Biochemist: The starting design is an antibody Fv against a CMP/dCMP-type deaminase domain-containing protein.

The target is: MDIFLNNLKKTRLSDEDAKLIQAAKETADKLHLEGIHEVASALRTSKKHIYTGIHTNANVGFADVCGEVAAMCHALAHGEREYEAIVAVWGDGKGRYELLSPCGRCRELIGDFSEETYVIVGSLDEPYKVKVSDLLPLKYHRLSKES

The starting Fv is: VH: EVQLVQSGAEVKKPGASVKVSCKASGYTFTSYFMYWVRQAPGQGLEWIGEIDPANGETNFNEKFKSRATLTVDTSTSTAYLELSSLRSEDTAVYYCARGTLGTYWGQGTLVTVSS VL: DIQMTQSPSSLSASVGDRVTITCKASQNVYFLLAWFQQKPGKAPKGLIYSANQLASGVPSRFSGSGSGTDFTLTISSLQPEDFATYYCQQGLKFPYTFGQGTKVEIK

Predicted complex (target, then binder):
């Protein structure tokens, strides 16, 4: 853990990144349902548009949907594929929040769109952003993409 | 438990330099920024600058940028503030604090600058 | 630089009182606001981070609220150990800046 964190290139948040965290917090509050909808994600596209999504706990765990996936699909539905930054926030519906790192599935998906996309991570007392490529070293790449 | 233990009080003459240490324990030293603050007698808190112990990158209050140096020694989990060209108005208690929002603080180091 | 202005500069209160301290930022700092307690001759102690998150080991009688430019620290029932000076700090833009402090004294 310490060796990995020592090599991680942390970038300070901008005003736009603080706004993005705030959007995720507000989405988590607005859509809160204990046990089902507690994590919201927000992403900012290269056109500076913000799209939000909400995590859904399903009856069968494999059917769960991450907030990041929901936010990316939301942006895709509006024709936007270029993402600058993404964040996920857990909320208890009572004013307590936590930043969440993306799960492995979300790291793969974000990285497939761009390895340069920033992911806001850390904690609310020390938030920072990192490139998604730094969260998934040696990411799988198909050798024959043309057919 | 998180602890930040600072070096002892210093008395300096104008024009000298001082180097204050801050030894961290109870957490992963490279996972958090370390910042430095001073408090002149009877005054409020003034932010000096910060260092990322993971890579040595620094940011400074412009007021101190020409005179302040922040370094770390990760093998001993210790951060250092060096302040040069001291003046009498640099007399203050100097604190290290962990993180952007200062959740843990060192006990303070009094630096007195007098002729 | 973002200026942080606290109100009041000092107050007198009795054990058991509800105490409210405000902090105003000259610019939007979103949620990046901390509160500290400092007793005479001691280092500051973190109370609240990110506007409303209670730091580890801090009693639940302390709470924070607000966002943007207007923030509040509340002590719901003042205890003898709470007589101190309280500071706010913004953590959005360099240089990080502190409020001038609010001294809470025994009435």
């Amino acid at each position: 853990m310490d060796i990995f964190l020592n090599n991680l290139k942390k970038t300070r948040l901008s005003d736009e990144d603080a706004k993005l965290i705030q959007a995720a917090k507000e989405t988590a509050d607005k859509l809160h349902l204990e046990g089902i909808h507690e994590v919201a994600s927000a992403l900012r596209t290269s056109k500076k548009h913000i799209y939000t999504g909400i995590h859904t706990n399903a009856n069968v765990g494999f059917a769960d949907v991450c907030g990041e996936v929901a936010a990316m699909c939301h942006a895709l539905a509006h024709g936007e594929r270029e993402y600058e930054a993404i964040v996920a926030v857990w909320g208890d519906g009572k004013g307590r929040y936590e930043l969440l790192s993306p799960c492995g599935r979300c790291r793969e998906l974000i990285g497939d769109f761009s390895e340069e996309t920033y992911v806001i991570v850390g904690s609310l007392d020390e938030p920072y952003k990192v490139k998604v490529s730094d969260l998934l070293p040696l990411k799988y790449h198909r050798l024959s993409k043309e057919s | 438990e998180v602890q930040l233990v600072q070096s002892g009080a210093e008395v300096k003459k104008p024009g000298a330099s001082v180097k204050v240490s801050c030894k961290a324990s109870g957490y992963t030293f490279t996972s958090y920024f370390m910042y430095w603050v001073r408090q002149a007698p009877g005054q409020g808190l003034e932010w000096i600058g910060e260092i990322d112990p993971a890579n040595g990158e620094t940011n400074f209050n412009e007021k101190f940028k020409s005179r302040a140096t922040l370094t770390v020694d990760t093998s001993t989990s210790t951060a250092y503030l060096e302040l040069s060209s001291l003046r009498s108005e640099d007399t203050a208690v100097y604190y290290c604090a962990r993180g952007t929002l200062g959740t843990y603080w060192g006990q303070g180091t009094l630096v007195t600058v007098s002729s | 630089d973002i200026q942080m202005t606290q109100s009041p500069s000092s107050l007198s209160a009795s054990v058991g009182d509800r105490v409210t301290i405000t902090c105003k930022a000259s610019q939007n700092v979103y949620f990046l606001l901390a509160w500290f307690q400092q007793k005479p001759g001691k280092a500051p102690k973190g109370l609240i981070y990110s506007a409303n998150q209670l730091a580890s080991g801090v009693p639940s009688r302390f709470s924070g609220s607000g966002s943007g430019t207007d923030f509040t620290l509340t002590i719901s029932s003042l205890q003898p150990e709470d007589f101190a000076t309280y500071y706010c700090q913004q953590g959005l833009k360099f240089p990080y800046t502190f409020g001038q402090g609010t001294k809470v004294e025994i009435k």

How does it sit?

Structural biologist: Every structure and binding effect here, however plausible, is computed rather than measured. H: and L: mark the binder's heavy and light chains, each numbered sequentially, and target residues have no prefix.

Two target loops hold much of the interface. In one, Arg12 forms a salt bridge with H:Glu50, hydrogen bonds with H:Thr100 and L:Tyr96, and lies against H:Phe33 and L:Phe94. In the other, Leu124, Asp125 and Glu126 meet residues from both chains. Nearby, L:Tyr30 and L:Phe31 rest on the helix bearing Ala18, Lys19 and Ile21.

Biochemist: H:Thr100, in CDR-H3, hydrogen bonds to Arg12 and Glu126, and also holds Glu126 through its backbone. What is the expected effect of H:threonine 100 to serine?

Structural biologist: It is expected to diminish binding. The mutant has no reliable modelled pose. Serine keeps the hydroxyl, so threonine's methyl may help orient it in this setting.

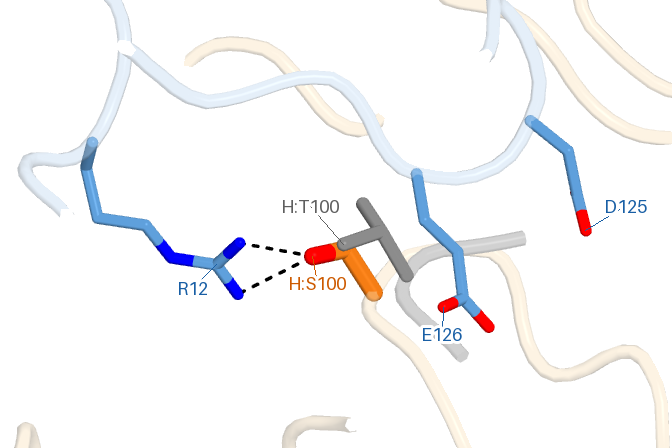
H:threonine 100 to serine, with the old side chain gray, the new one orange, and target residues Arg12, Asp125 and Glu126 blue. Dashes in these pictures mark polar contacts in a single prediction; the description keeps to bonds found in a majority of the models.

Biochemist: The framework residue L:Tyr49 lies against Leu124 and Asp125. Is L:tyrosine 49 to serine a better binder, worse, or equivalent?

Structural biologist: A worse binder, by prediction. Its placement is uncertain, but serine is probably too short to cover the surface the ring does.

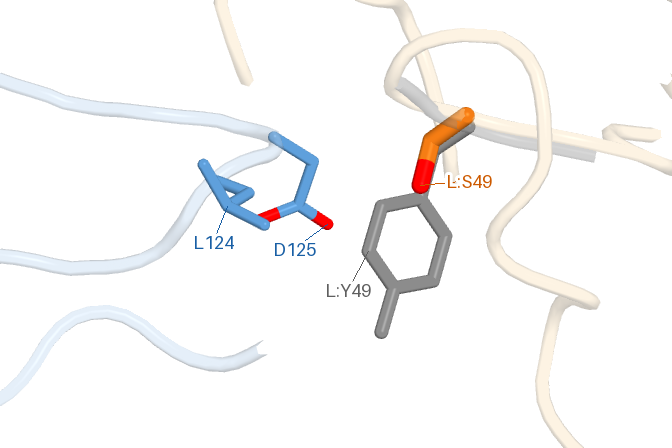
L:tyrosine 49 to serine, beside Leu124 and Asp125.

Biochemist: Back to H:Thr100 and its bonds to Arg12 and Glu126. True or false: H:threonine 100 to alanine changes binding very little.

Structural biologist: False; predicted binding deteriorates. No dependable pose emerges. Alanine lacks both the hydroxyl and the branch, and either loss could matter.

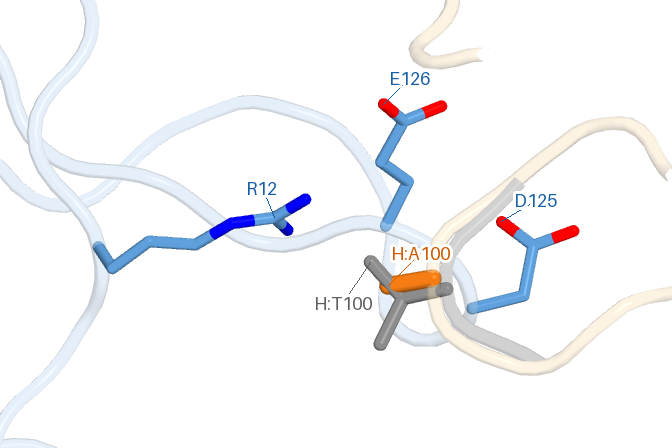
H:threonine 100 to alanine, with Arg12, Asp125 and Glu126.

Biochemist: L:Gln53, in CDR-L2, hydrogen bonds to the Gly95 backbone and to Arg96, which it also leans on. Would L:glutamine 53 to threonine bind more weakly or more strongly?

Structural biologist: More weakly, the prediction says. The new contacts are unclear; presumably threonine cannot reach that loop as the longer amide does.

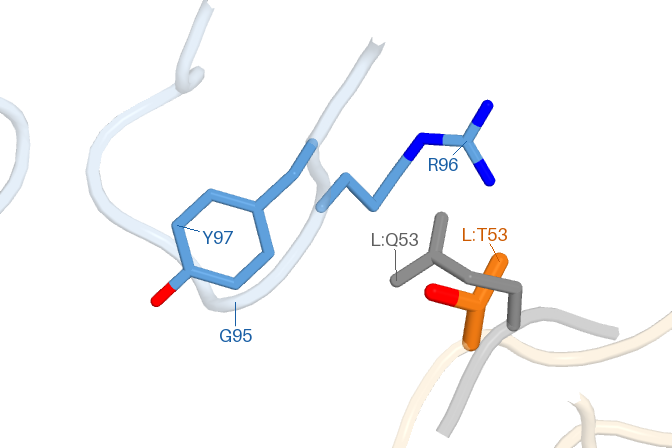
L:glutamine 53 to threonine, near Gly95, Arg96 and Tyr97.

Biochemist: H:Thr103 in CDR-H3 touches Asp125, and L:Ser50 in CDR-L2 hydrogen bonds to the Leu124 backbone. Could H:threonine 103 to alanine with L:serine 50 to tryptophan weaken the interaction?

Structural biologist: Yes, it is predicted to, so the starting design remains the current lead. The mutant cannot be placed with confidence. Tryptophan may crowd a small polar site, or alanine may give up useful packing; the two effects are not separated.

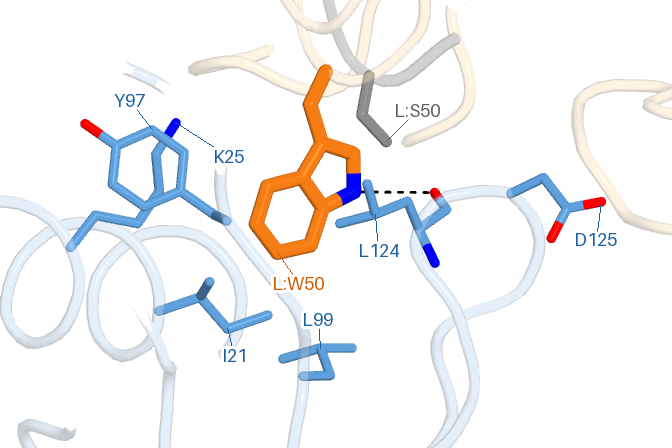
L:serine 50 to tryptophan, among Ile21, Lys25, Tyr97, Leu99, Leu124 and Asp125.

Biochemist: L:Lys93, in CDR-L3, forms a salt bridge with Asp15. Where does L:lysine 93 to tyrosine stand relative to the current lead?

Structural biologist: Far ahead in predicted binding, and it becomes the current lead. Tyrosine hydrogen bonds to Asp15 and rests against it. An exposed salt bridge often earns little because water competes for both charges, so a less flexible side chain offering packing may suit this spot better.

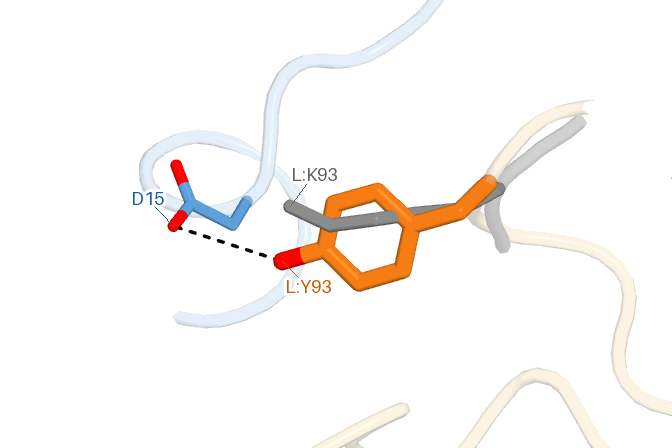
L:lysine 93 to tyrosine, beside Asp15.

Biochemist: H:Thr100 still bonds to Arg12 and Glu126. What effect should H:threonine 100 to valine have?

Structural biologist: It is expected to reduce binding. Valine keeps the backbone bond to Glu126 and packs against that residue, but the side-chain hydrogen bonds disappear. Since valine is nearly threonine's shape, I infer that the hydroxyl is useful between these charges.

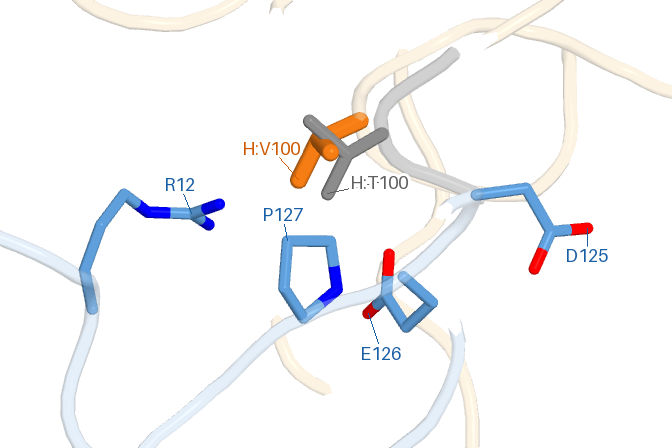
H:threonine 100 to valine, with Arg12, Asp125, Glu126 and Pro127.

Biochemist: In the current lead, L:Tyr30 of CDR-L1 covers Asp15, Ala18 and Lys19. Evaluate L:tyrosine 30 to valine: better, worse, or equivalent?

Structural biologist: A better binder, as modelled, and the mutation is carried forward. Valine touches the same helix residues. L:Phe31 gains packing with Gln22 and the L:Leu54 backbone bonds to Arg96, although L:Tyr93 loses its hydrogen bond to Asp15. The smaller side chain may let the light chain settle closer.

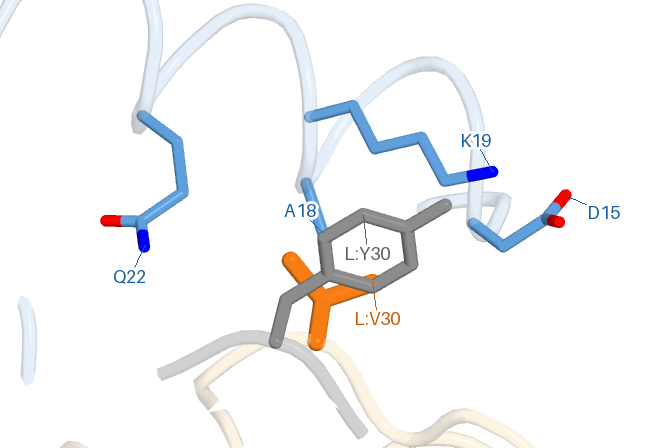
L:tyrosine 30 to valine, with Asp15, Ala18, Lys19 and Gln22.

Biochemist: H:Glu50, in CDR-H2, makes the salt bridge to Arg12. True or false: H:glutamate 50 to tyrosine hardly changes binding.

Structural biologist: False; computed binding deteriorates sharply, and no trustworthy pose remains. The likely cause is that Arg12, surrounded by aromatic rings, loses its countercharge and must accommodate another ring.

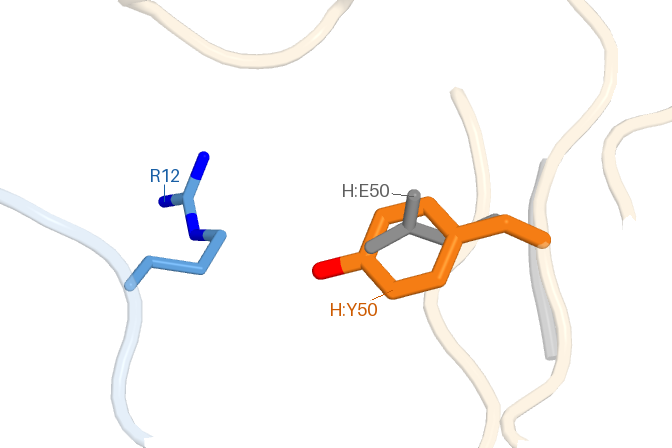
H:glutamate 50 to tyrosine, beside Arg12.

Biochemist: H:Thr30, in CDR-H1, now bonds to Lys10 through its backbone. H:Thr100 bonds to Arg12 and, through its backbone, Glu126. Would H:threonine 30 to glutamine with H:threonine 100 to serine be weaker or stronger?

Structural biologist: Stronger, by prediction, and both mutations join the current lead. Both backbone bonds persist, while serine lacks the bond to Arg12. H:Phe33 gains packing with Lys10, H:Ala54 pairs backbone to backbone with Asn7, and H:Asn55 bonds to the Leu8 backbone. Backbone bonds from H:Phe33 to Glu126 and H:Leu101 to Asp125 are lost.

The heavy chain seems to shift its grip toward the target's N-terminal loop. Serine alone is unfavorable in the starting design, but the background differs and glutamine is never tried alone, so neither gets the credit.

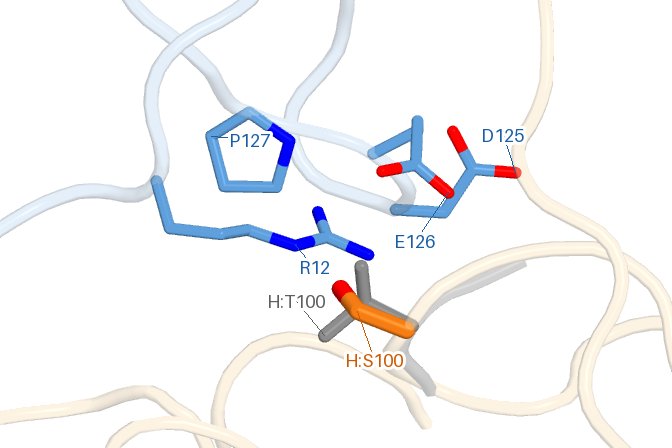
H:threonine 100 to serine, with Arg12, Asp125, Glu126 and Pro127.

Biochemist: L:Leu32 in CDR-L1 only grazes Ala18 and Pro127, while L:Tyr96 in CDR-L3 hydrogen bonds to Arg12. Could L:leucine 32 to phenylalanine with L:tyrosine 96 to arginine weaken the interaction?

Structural biologist: Yes, the predicted loss is large. Without a credible pose, I can only suggest that the new arginine repels Arg12, that phenylalanine is too bulky, or both.

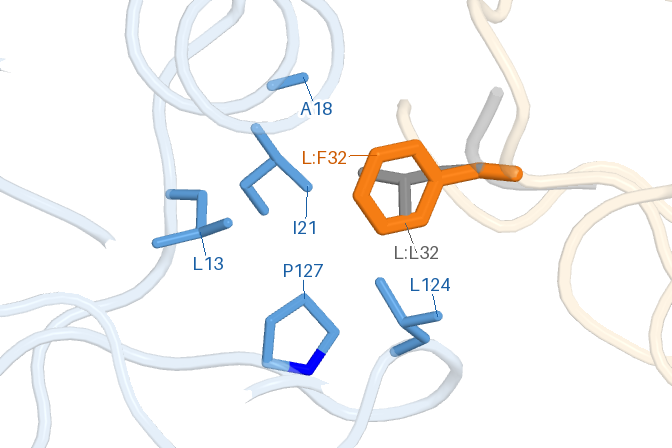
L:leucine 32 to phenylalanine, among Leu13, Ala18, Ile21, Leu124 and Pro127.

Biochemist: H:Glu50 pairs with Arg12, and the H:Ser100 backbone with Glu126. Where does H:glutamate 50 to leucine with H:serine 100 to isoleucine stand?

Structural biologist: Behind the current lead in modelled binding. Leucine makes no lasting contact, while isoleucine keeps the backbone bond and presses against Glu126. Arg12 loses its salt bridge and its contacts with H:Phe33 and L:Tyr96, though it gains a bond from the L:Leu92 backbone. Disruption around Arg12 is a plausible cause, but either mutation could contribute.

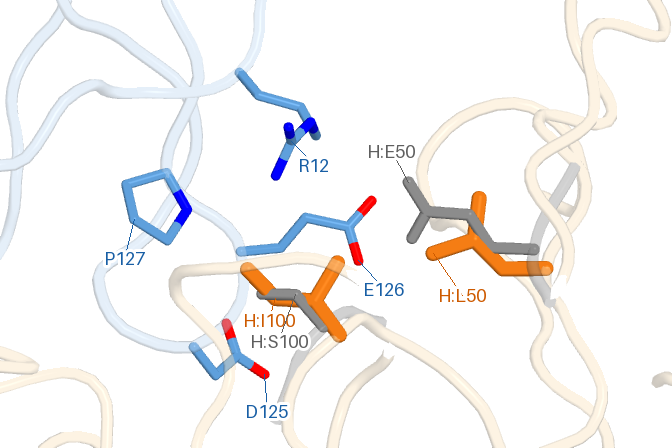
H:serine 100 to isoleucine and H:glutamate 50 to leucine, with Arg12, Asp125, Glu126 and Pro127.

Biochemist: H:Gly99 in CDR-H3 brushes Asp125 and Glu126, and L:Leu92 in CDR-L3 rests on Asp15. What is expected from H:glycine 99 to asparagine with L:leucine 92 to methionine?

Structural biologist: Binding is expected to diminish greatly. Asparagine still only skims its neighbors. Methionine reaches Ser14, Asp15 and Ala18, and L:Tyr93 regains Asp15. However, H:Tyr32 leaves Glu126, and the CDR-H2 bonds to Asn7 and Leu8 go. The heavy-chain losses may outweigh the light-chain gains.

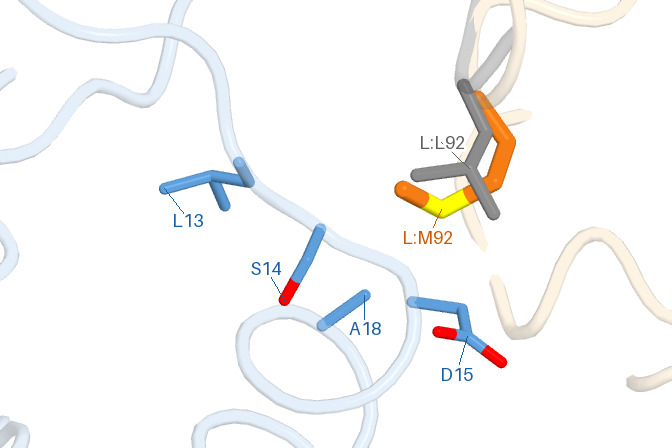
L:leucine 92 to methionine, near Leu13, Ser14, Asp15 and Ala18.

Biochemist: L:Phe31 in CDR-L1 nestles among Ala18, Ile21, Gln22 and Leu124, and the L:Leu54 backbone in CDR-L2 bonds to Arg96. Is L:phenylalanine 31 to serine with L:leucine 54 to isoleucine weaker or stronger?

Structural biologist: Much weaker, as computed. Serine scarcely reaches Gln22, and isoleucine has no stable contact. New hydrogen bonds appear, including L:Ser50 to Lys25, but those from CDR-H2 to Asn7 and Leu8 vanish. Uncovering the largely hydrophobic patch probably costs something, though the isoleucine may share the blame.

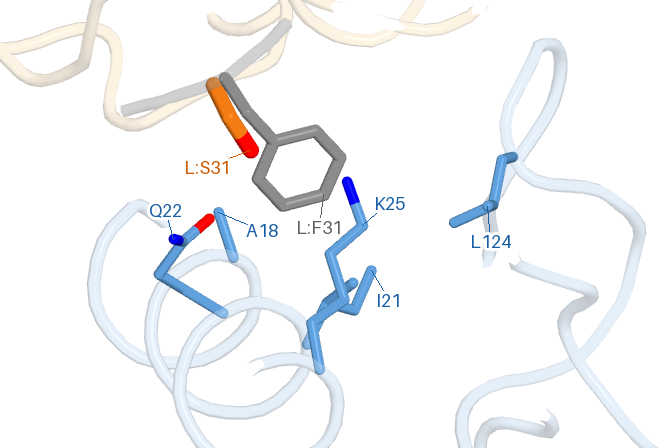
L:phenylalanine 31 to serine, with Ala18, Ile21, Gln22, Lys25 and Leu124.

Biochemist: H:Ala54, in CDR-H2, makes that backbone pairing with Asn7. Could H:alanine 54 to tyrosine weaken the interaction?

Structural biologist: Yes, severely, according to the prediction. Tyrosine lies against Asn6 and Leu8, and bonds form from H:Ser100 to Arg12 and from the H:Phe33 backbone to Glu126, but the Asn7 pairing is gone. The ring may hold the two backbones apart.

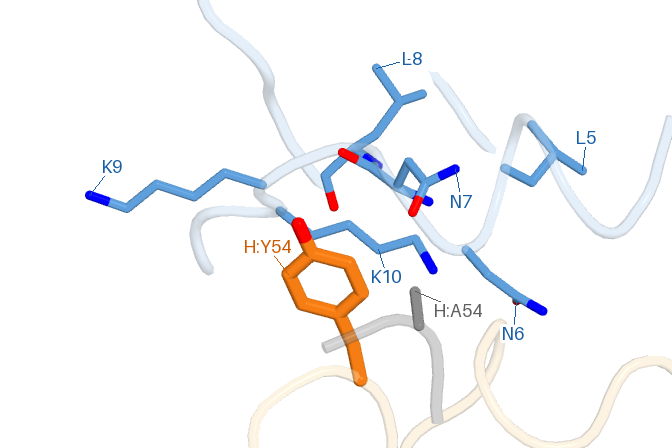
H:alanine 54 to tyrosine, beside the target stretch from Leu5 to Lys10.

Biochemist: H:Gly99 makes only glancing contact with Asp125 and Glu126. Where does H:glycine 99 to alanine stand?

Structural biologist: Behind the current lead in predicted binding. Alanine just brushes Glu126. L:Leu92 gains contact with Leu13, while H:Ala54 loses Asn7. The local contacts explain little; glycine may permit a loop shape that side chains disturb.

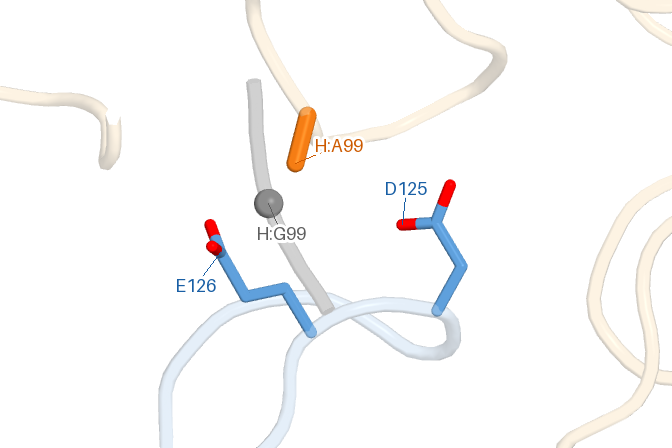
H:glycine 99 to alanine, near Asp125 and Glu126.

Biochemist: Which design comes out best overall?

Structural biologist: The one combining L:lysine 93 to tyrosine, L:tyrosine 30 to valine, H:threonine 30 to glutamine and H:threonine 100 to serine. It is predicted to bind far better than the start, and its interface is modelled with confidence.

Its sequence is: VH: EVQLVQSGAEVKKPGASVKVSCKASGYTFQSYFMYWVRQAPGQGLEWIGEIDPANGETNFNEKFKSRATLTVDTSTSTAYLELSSLRSEDTAVYYCARGSLGTYWGQGTLVTVSS VL: DIQMTQSPSSLSASVGDRVTITCKASQNVVFLLAWFQQKPGKAPKGLIYSANQLASGVPSRFSGSGSGTDFTLTISSLQPEDFATYYCQQGLYFPYTFGQGTKVEIK

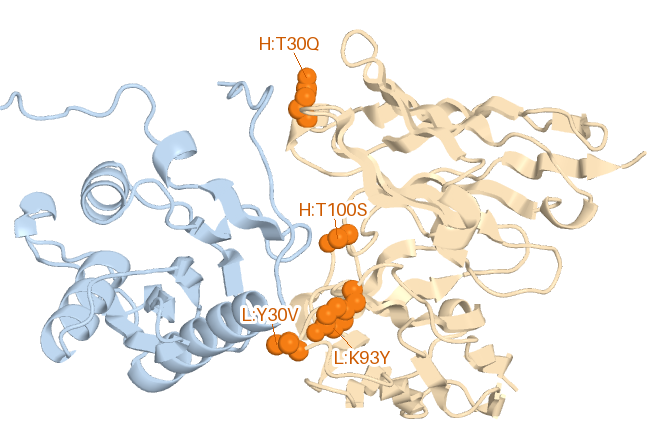
The whole final complex, with the target pale blue, the binder pale orange, and side chains that differ from the start as orange spheres.

Biochemist: So what does this target want from a binder?

Structural biologist: The predictions favor an acidic partner for Arg12 at H:Glu50, with the aromatic H:Phe33, L:Phe94 and L:Tyr96 around it. Charges also pair elsewhere in the final model, though no mutant probes them: H:Asp52 with Lys10, H:Glu57 with Lys9, and H:Arg98 with Asp125.

Against the target's loops, they favor small residues at H:Gly99 and H:Ala54, and a small hydroxyl side chain at H:100, where serine comes out ahead only alongside H:Gln30 in the later background. On the light chain, they favor rings at L:Phe31 and L:Tyr49 around Leu124, the long amide of L:Gln53, and compact L:Val30 on the helix. Tyrosine is preferred to lysine at L:93, although its contact with Asp15 does not persist in the final model.

They argue against removing the countercharge of Arg12, adding bulk where backbones meet, and putting a purely hydrophobic side chain at H:100. Extra contacts alone are a poor guide, since several mutants gain them and still lose predicted binding.